Biochemist: The target is a putative cell wall hydrolase from a viral metagenome, with this sequence: MLQPGTILADELDDISVAKTIAGEAIGEGYVGMYAVACVIQNRMIKSSMSKRPILRPVEVTRVGFYGKDNKVALRGYLKAKKALLKLVYTLNRLELKDITGGATHFENVEAYGRPRWSKNMIITCKIGRHTFFKIRERS

The starting binder is this nanobody: QVQLQESGGGLVQAGGSLRLSCAASGSTGYIRYMGWYRQAPGKQREFVAISFAGGTDYAGSVKGRFTISRDNAKNTVYLQMNSLEPEDTAVYYCNVGTRSGSYWGQGTQVTVSA

In silico complex, binder last:
Amino acid sequence: MLQPGTILADELDDISVAKTIAGEAIGEGYVGMYAVACVIQNRMIKSSMSKRPILRPVEVTRVGFYGKDNKVALRGYLKAKKALLKLVYTLNRLELKDITGGATHFENVEAYGRPRWSKNMIITCKIGRHTFFKIRERS
Amino acid sequence: QVQLQESGGGLVQAGGSLRLSCAASGSTGYIRYMGWYRQAPGKQREFVAISFAGGTDYAGSVKGRFTISRDNAKNTVYLQMNSLEPEDTAVYYCNVGTRSGSYWGQGTQVTVSA
Repeated sequence: MLQPGTILADELDDISVAKTIAGEAIGEGYVGMYAVACVIQNRMIKSSMSKRPILRPVEVTRVGFYGKDNKVALRGYLKAKKALLKLVYTLNRLELKDITGGATHFENVEAYGRPRWSKNMIITCKIGRHTFFKIRERS
Repeated sequence: QVQLQESGGGLVQAGGSLRLSCAASGSTGYIRYMGWYRQAPGKQREFVAISFAGGTDYAGSVKGRFTISRDNAKNTVYLQMNSLEPEDTAVYYCNVGTRSGSYWGQGTQVTVSA
């Protein structure tokens, strides 16, 4: 059985992930937020290939995601709370059907330019204003 | 506590087939993914295939030849390996991810002779 403190910590982590997704893509609607969640899932799946797998989505969003912990994230979360928490529940179970072509990175290139980190990456798709990228695999 | 039991390895001639199985038991809870890795002598362990509710993924070197499948009722993952090549010779390890951790089997030897 889960401990009371464990339940609260999980709930706060889920809210943090939901806020991050909203902060990244609330303006792109549900499909855009779903795509960001797929990137998080893809990073978790790729981590299972390493010695230090990422076991929780909040570990992904803790580093490298721009939109967390700001007013846009909070307002977006409050606006779409039920849908976001359902999305995060699905993400925690790795149940998302990936729509990003395996992407592990994304950026609004039109607004912020092509990032240096994308120089050697493969563009997989564009959803809303976001361009999605994956790492080029070595054979 | 999660325990993994692999089976199905062995010796096979090039072009042959083998099917690996790995059963997870114990206090698993929700199993988020099950997968296969392999390690040839003198090499690092490398990814082979993974199965999760959202889909599957394969290493490029085995796509089209290997098929991962999963029986959730038995907490068992399978790897059907067809068109085996000597380069597929390795110890194959089962890997299972749960909320609490990532668990590894002891491995099963697959040897593909020319």

Structural biologist: All the structures and binding outcomes here are predicted from modelled complexes, not measured.

Biochemist: Numbering sequentially along each chain, the first nanobody mutant is A53R+G101H. Ala53 in CDR2 rests on target Glu95 and hydrogen-bonds through its backbone to target Lys97, while Gly101 in CDR3 grazes target Leu55. What happens?

Structural biologist: It is more likely to bind, by the model, so both changes carry forward. Arg53 still rests on Glu95 but loses the Lys97 bond, His101 only brushes Leu55, and binder Arg32 now meets target Arg93. These contacts don't clearly explain the gain.

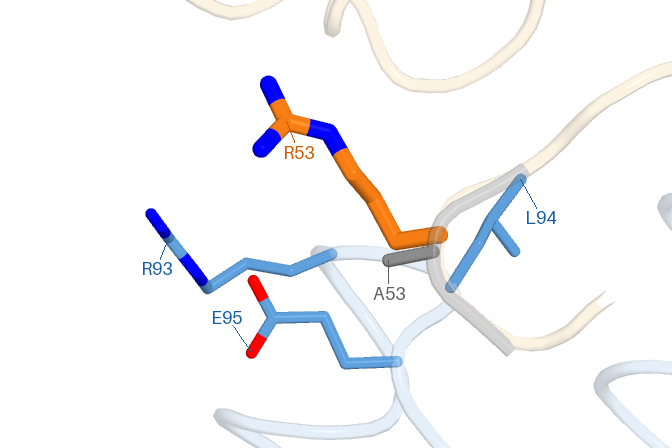
A53R, with the old side chain gray, the new one orange, and target Arg93, Leu94 and Glu95 blue. Each close-up shows one of several predicted models, with close polar atoms joined by dashes; the text counts only contacts that most of the models share.

Biochemist: On that design, what about G54L+H101G? Binder Gly54 shares a backbone hydrogen bond with target Leu94, and His101, at the edge of the interface, returns to glycine.

Structural biologist: The model makes binding more likely, and this becomes the best design so far. Leu54 gives up that bond and lies against target Glu95, while binder Arg32 gains a hydrogen bond to target Asn92. Leucine may cover surface that glycine cannot, though the reversion could also contribute.

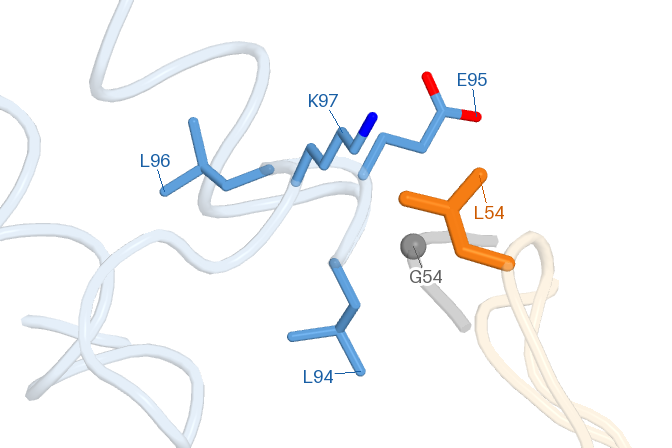
G54L beside target Leu94, Glu95, Leu96 and Lys97.

Biochemist: And R32Y+F52L? Arg32 in CDR1 hydrogen-bonds to target Asn92 and the Leu55 backbone and touches Leu94. Phe52 in CDR2 lies against target Ile45, Ser48 and Leu94.

Structural biologist: This mutant is far less likely to bind, by the model, and is dropped. It has no reliable placement on the target. Tyrosine may not reproduce arginine's hydrogen bonds, and leucine offers less surface than phenylalanine.

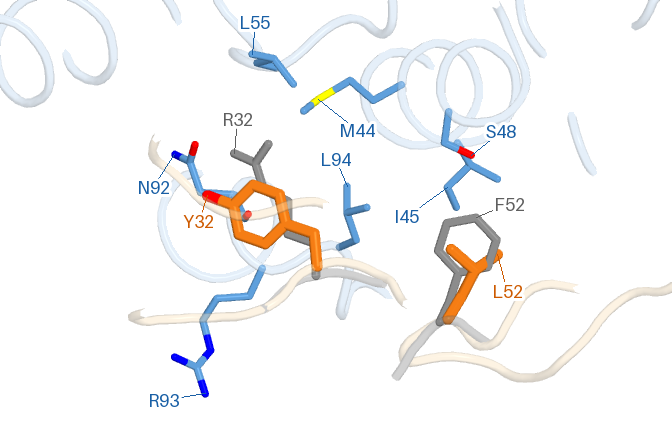
R32Y+F52L laid onto the earlier design's pose, near target Ile45, Leu55, Asn92 and Leu94.

Biochemist: How does Y30F+R99G fare? Tyr30 in CDR1 touches target Arg93 and hydrogen-bonds to Glu95. Arg99 in CDR3 forms salt bridges with target Asp10 and Asp14.

Structural biologist: Binding becomes much less likely in the model, which cannot settle on a complex, so neither change stays. Phenylalanine lacks the hydroxyl and glycine lacks the charged side chain. Either loss could be responsible.

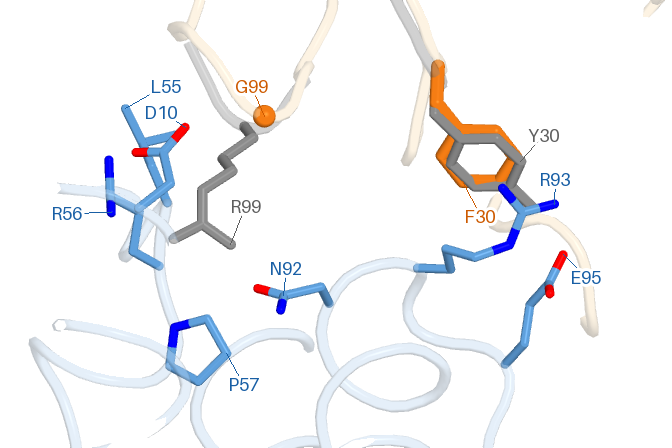
Y30F+R99G with target Asp10, Arg56, Arg93 and Glu95.

Biochemist: Next is R32Q+R53A. Binder Arg32 bonds to target Leu55 and Asn92, and binder Arg53 leans on target Glu95.

Structural biologist: By the model, this one is more likely to bind, making it the best design so far. Gln32 keeps the hydrogen bonds to the Leu55 and Asn92 backbones, and Ala53 still touches Glu95. Binder Tyr30 regains a bond to the backbone of target Arg93, and binder Tyr33 and Ile50 add packing. Glutamine's amide can donate hydrogen bonds without a charge, which may suit a site containing target Arg56, Arg93 and Lys97, but neither change is tested alone.

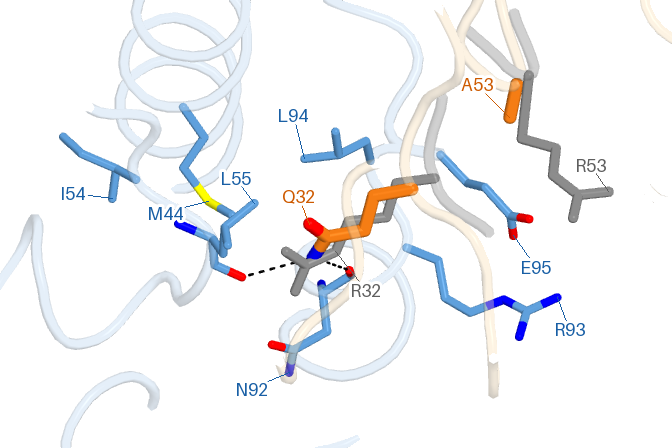
R32Q+R53A with target Leu55, Asn92, Leu94 and Glu95.

Biochemist: From there, what does I50R+F52Y do? In CDR2, Ile50 sits against target Ser48 and Met49, and Phe52 against target Ile45.

Structural biologist: It leaves the nanobody far less likely to bind, by the model, and is set aside. Arg50 hydrogen-bonds to Ser48 and the Ile45 backbone but leaves Met49, while Tyr52 stays on Ile45. Burying polar groups against this largely hydrophobic stretch may cost more than the new bonds repay.

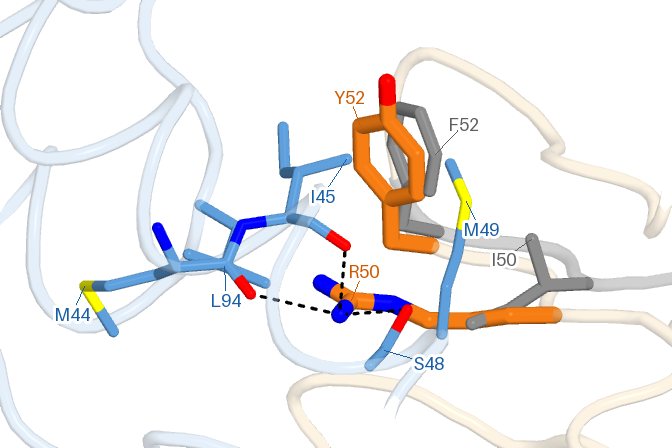
I50R+F52Y beside target Ile45, Ser48 and Met49.

Biochemist: What about L54F+S102D? Binder Leu54 now lies along target Glu95, Leu96 and Lys97, and Ser102 in CDR3 skims target Pro53 and Leu55.

Structural biologist: The predicted chance of binding falls sharply, so both are discarded. Phe54 touches the same residues as leucine, and Asp102 rests on Pro53, so the contacts leave the drop unexplained. A rigid ring may fit poorly, or a carboxylate may be costly beside proline.

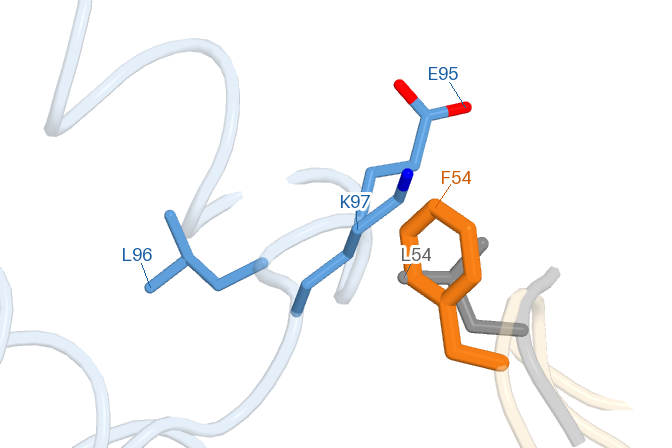
L54F with target Glu95, Leu96 and Lys97.

Biochemist: Then Q32R+F52G? Binder Gln32 bonds to the target backbone at Leu55 and Asn92, and binder Phe52 covers target Ile45.

Structural biologist: The model finds it much less likely to bind and offers no trustworthy pose, so it isn't kept. Earlier designs dock with Arg32, which makes me suspect the missing ring at 52, though restoring arginine may add to the loss.

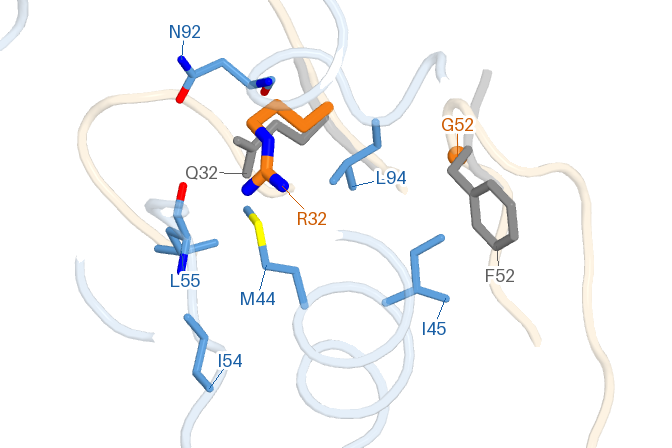
Q32R+F52G laid onto the earlier design's pose, near target Ile45, Leu55 and Asn92.

Biochemist: How about Y33E+S100R? Tyr33 in CDR1 contacts target Ser48 and Leu55, while Ser100 in CDR3 hardly reaches target Arg56.

Structural biologist: Binding is far less likely, by the model, and the best design so far stands. With the placement uncertain, I can only infer that glutamate replaces a ring poorly beside Leu55, or that the new arginine repels Arg56.

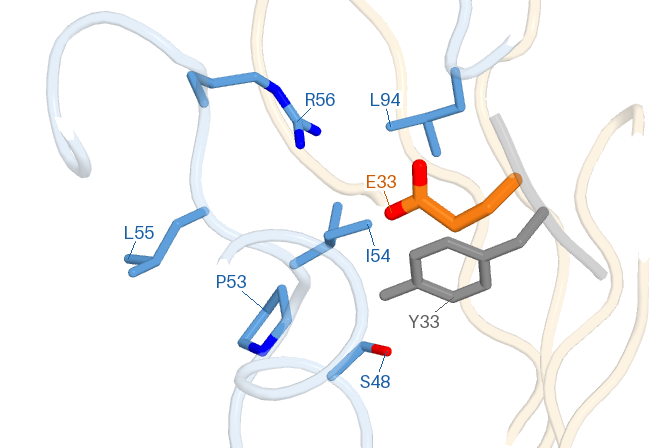
Y33E with target Ser48, Pro53 and Leu55.

Biochemist: Consider R99Y+S102R. Binder Arg99 pairs with target Asp10 and Asp14, and hydrogen-bonds to Asn92 and, through its own backbone, Arg56. Binder Ser102 lightly touches target Pro53 and Leu55.

Structural biologist: That mutant is predicted to be far less likely to bind and goes no further. Tyr99 keeps the Arg56 and Asn92 bonds but loses the salt bridges. Arg102 sits on Pro53, and binder Ile50 leaves target Met49. Losing the charge pairing is a plausible cause.

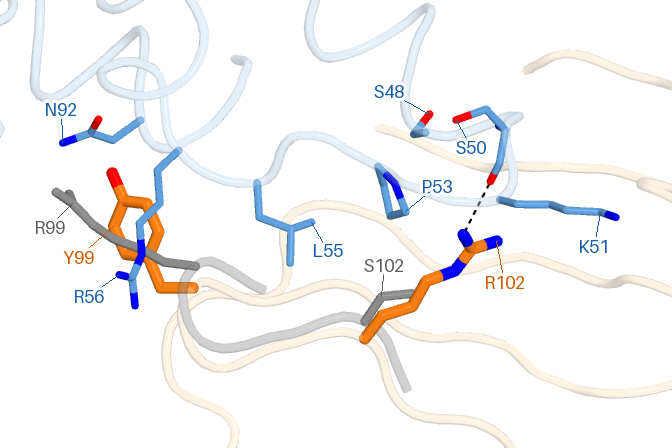
R99Y+S102R with target Pro53, Arg56 and Asn92.

Biochemist: What happens with F52W+R99E? It enlarges the binder's ring on target Ile45 and reverses the charge facing target Asp10 and Asp14.

Structural biologist: In the model, the likelihood of binding drops steeply, and the changes are dropped too. The nanobody shifts: Trp52 meets the target's Tyr30, Glu99 has no stable partner, and binder Ile50 loses target Ser48 and Met49. Repulsion from the aspartates and tryptophan's bulk could each displace it.

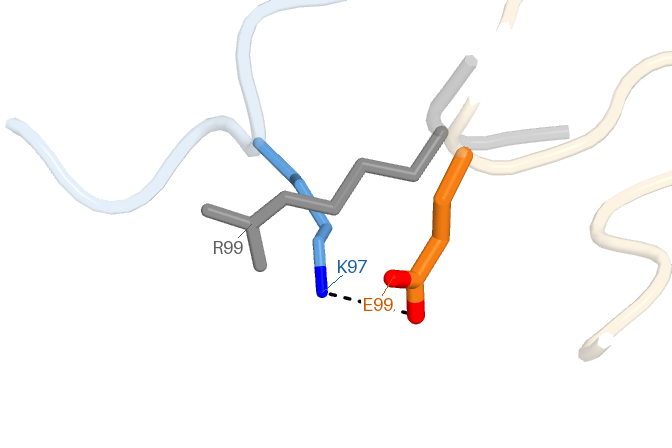
R99E with target Lys97, the old binder laid onto the new pose.

Biochemist: And Y30Q+D57I? Binder Tyr30 hydrogen-bonds to target Glu95 and the Arg93 backbone, and Asp57 in CDR2 touches target Met49.

Structural biologist: It is much less likely to bind, by the model, and isn't adopted. No dependable complex emerges. Glutamine may lack the reach and flat surface of tyrosine, but I can't separate that from the effect of Ile57.

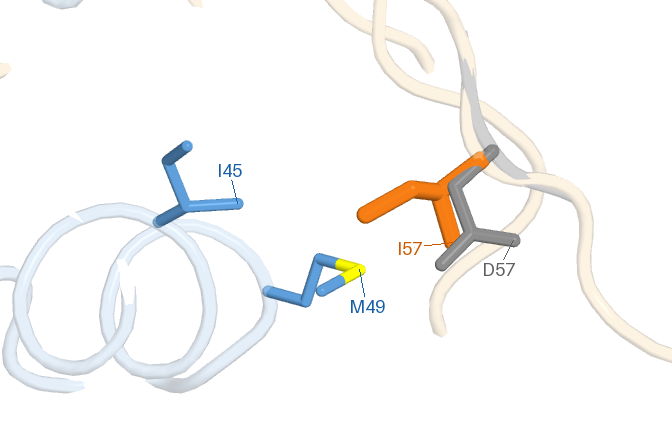
D57I laid onto the earlier design's pose, beside target Ile45 and Met49.

Biochemist: What of Y33S+S100F? Binder Tyr33 lies against target Ser48 and Leu55, and binder Ser100 grazes target Arg56.

Structural biologist: The model rates binding far less likely, so neither carries forward. Ser33 holds no consistent contact, and Phe100 reaches target Leu2. Binder Ile50 loses its packing, and binder Arg99 its backbone bond to Arg56. The ring at 33 may help seat the surrounding interface, or Phe100 may disturb it.

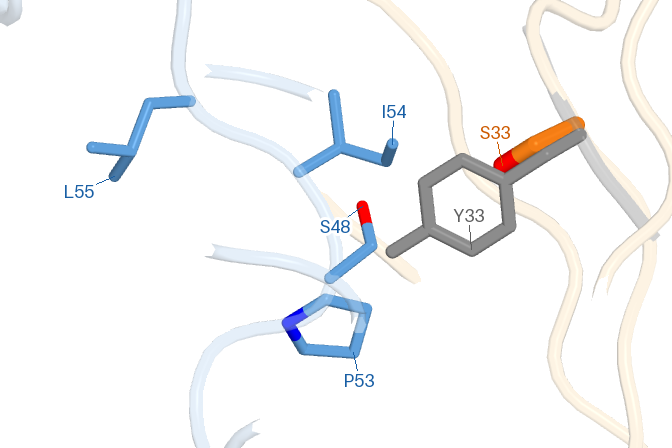
Y33S near target Ser48, Pro53 and Leu55.

Biochemist: Y30N+Q32M changes two CDR1 residues. Tyr30 bonds to target Arg93 and Glu95, and Gln32 to target Leu55 and Asn92. What is the prediction?

Structural biologist: Far less likely to bind, by the model, with no convincing pose, so the old residues stay. Asparagine is probably too short to span tyrosine's contacts, and methionine's side chain cannot donate glutamine's hydrogen bonds.

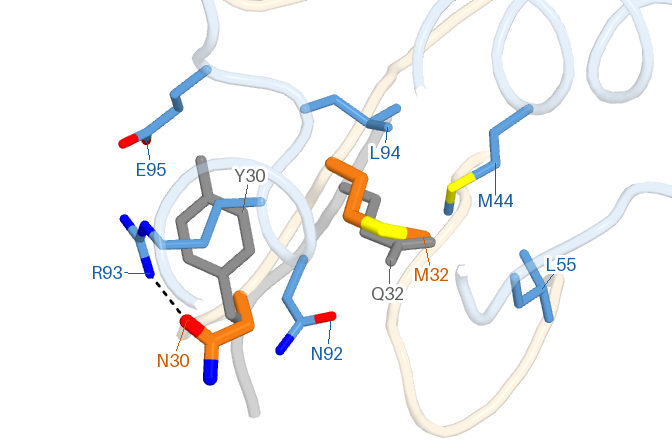
Y30N+Q32M with target Leu55, Asn92, Arg93 and Glu95.

Biochemist: How does Y33Q+S102M do? It replaces the binder's ring on target Ser48 and Leu55, and its serine near target Pro53.

Structural biologist: Modelled binding is much less likely, and the mutant is set aside. Gln33 hydrogen-bonds to Ser48 and touches Leu55, and Met102 lies on Pro53 and Leu55. However, binder Ile50 loses target Met49, and binder Arg99 its bond to target Asn92. Local gains may come at the expense of the wider fit.

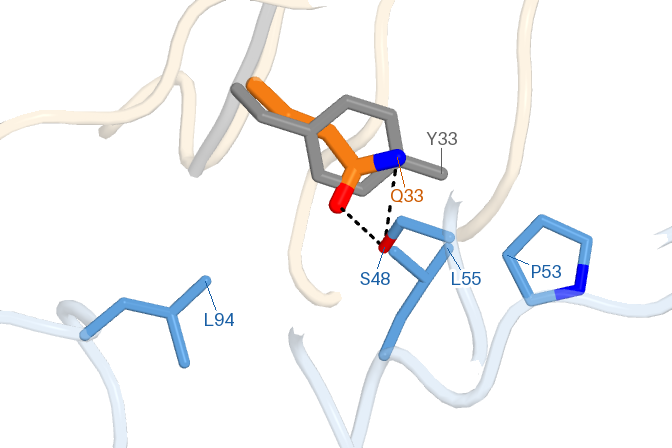
Y33Q with target Ser48, Pro53, Leu55 and Leu94.

Biochemist: And D57E+R99Y? Binder Asp57 rests on target Met49, and binder Arg99 bridges to target Asp10 and Asp14.

Structural biologist: This is less likely to bind, by the model, and isn't kept. Glu57 still touches Met49, and Tyr99 contacts target Arg56 and Asn92 without the salt bridges. The drop is milder than with R99Y+S102R, suggesting that the accompanying change matters too.

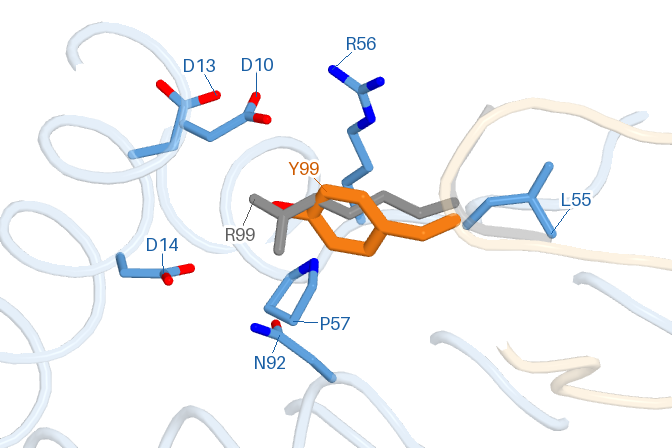
R99Y with target Asp10, Asp14, Arg56 and Asn92.

Biochemist: Which design is best overall?

Structural biologist: The one reached with R32Q+R53A. Positions 53 and 101 have reverted, so it differs from the start only by R32Q+G54L. By the model, it is far more likely to bind than the start, and its interface is confidently predicted.

Its sequence is: QVQLQESGGGLVQAGGSLRLSCAASGSTGYIQYMGWYRQAPGKQREFVAISFALGTDYAGSVKGRFTISRDNAKNTVYLQMNSLEPEDTAVYYCNVGTRSGSYWGQGTQVTVSA

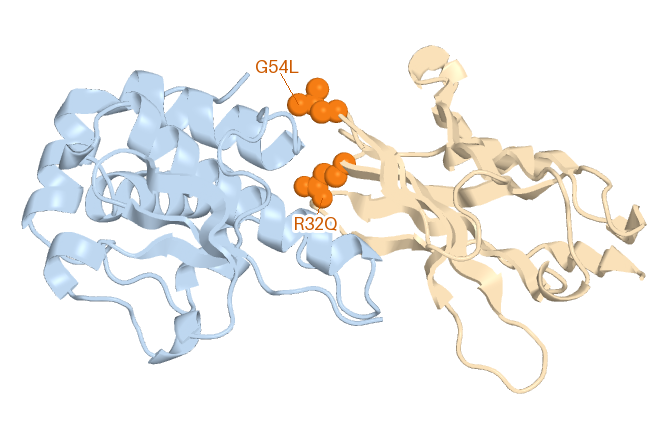
The final complex, with the target pale blue, the binder pale orange and side chains that differ from the start as orange spheres.

Biochemist: So what does this target want from a binder?

Structural biologist: Because the changes come in pairs, individual preferences are inferences. The predictions favor arginine at binder position 99, facing target Asp10 and Asp14. In CDR1 they favor Tyr30 against target Arg93 and Glu95, a neutral hydrogen-bond donor such as Gln32 for the target backbone at Leu55 and Asn92, and the Tyr33 ring over target Ser48 and Leu55.

The target's Ile45, Ser48 and Met49 patch suits the binder's hydrophobic Ile50 and Phe52, supported by framework Tyr37 and Phe47, which are never varied. Binder Leu54 suits the stretch from target Glu95 to Lys97.

The predictions disfavor mutants that remove or reverse the charge at binder position 99, lose the rings at 30, 33 or 52, or put polar or bulkier groups at 50 and 52. Extra contacts from positions 100 and 102 rescue none of the mutants that carry them.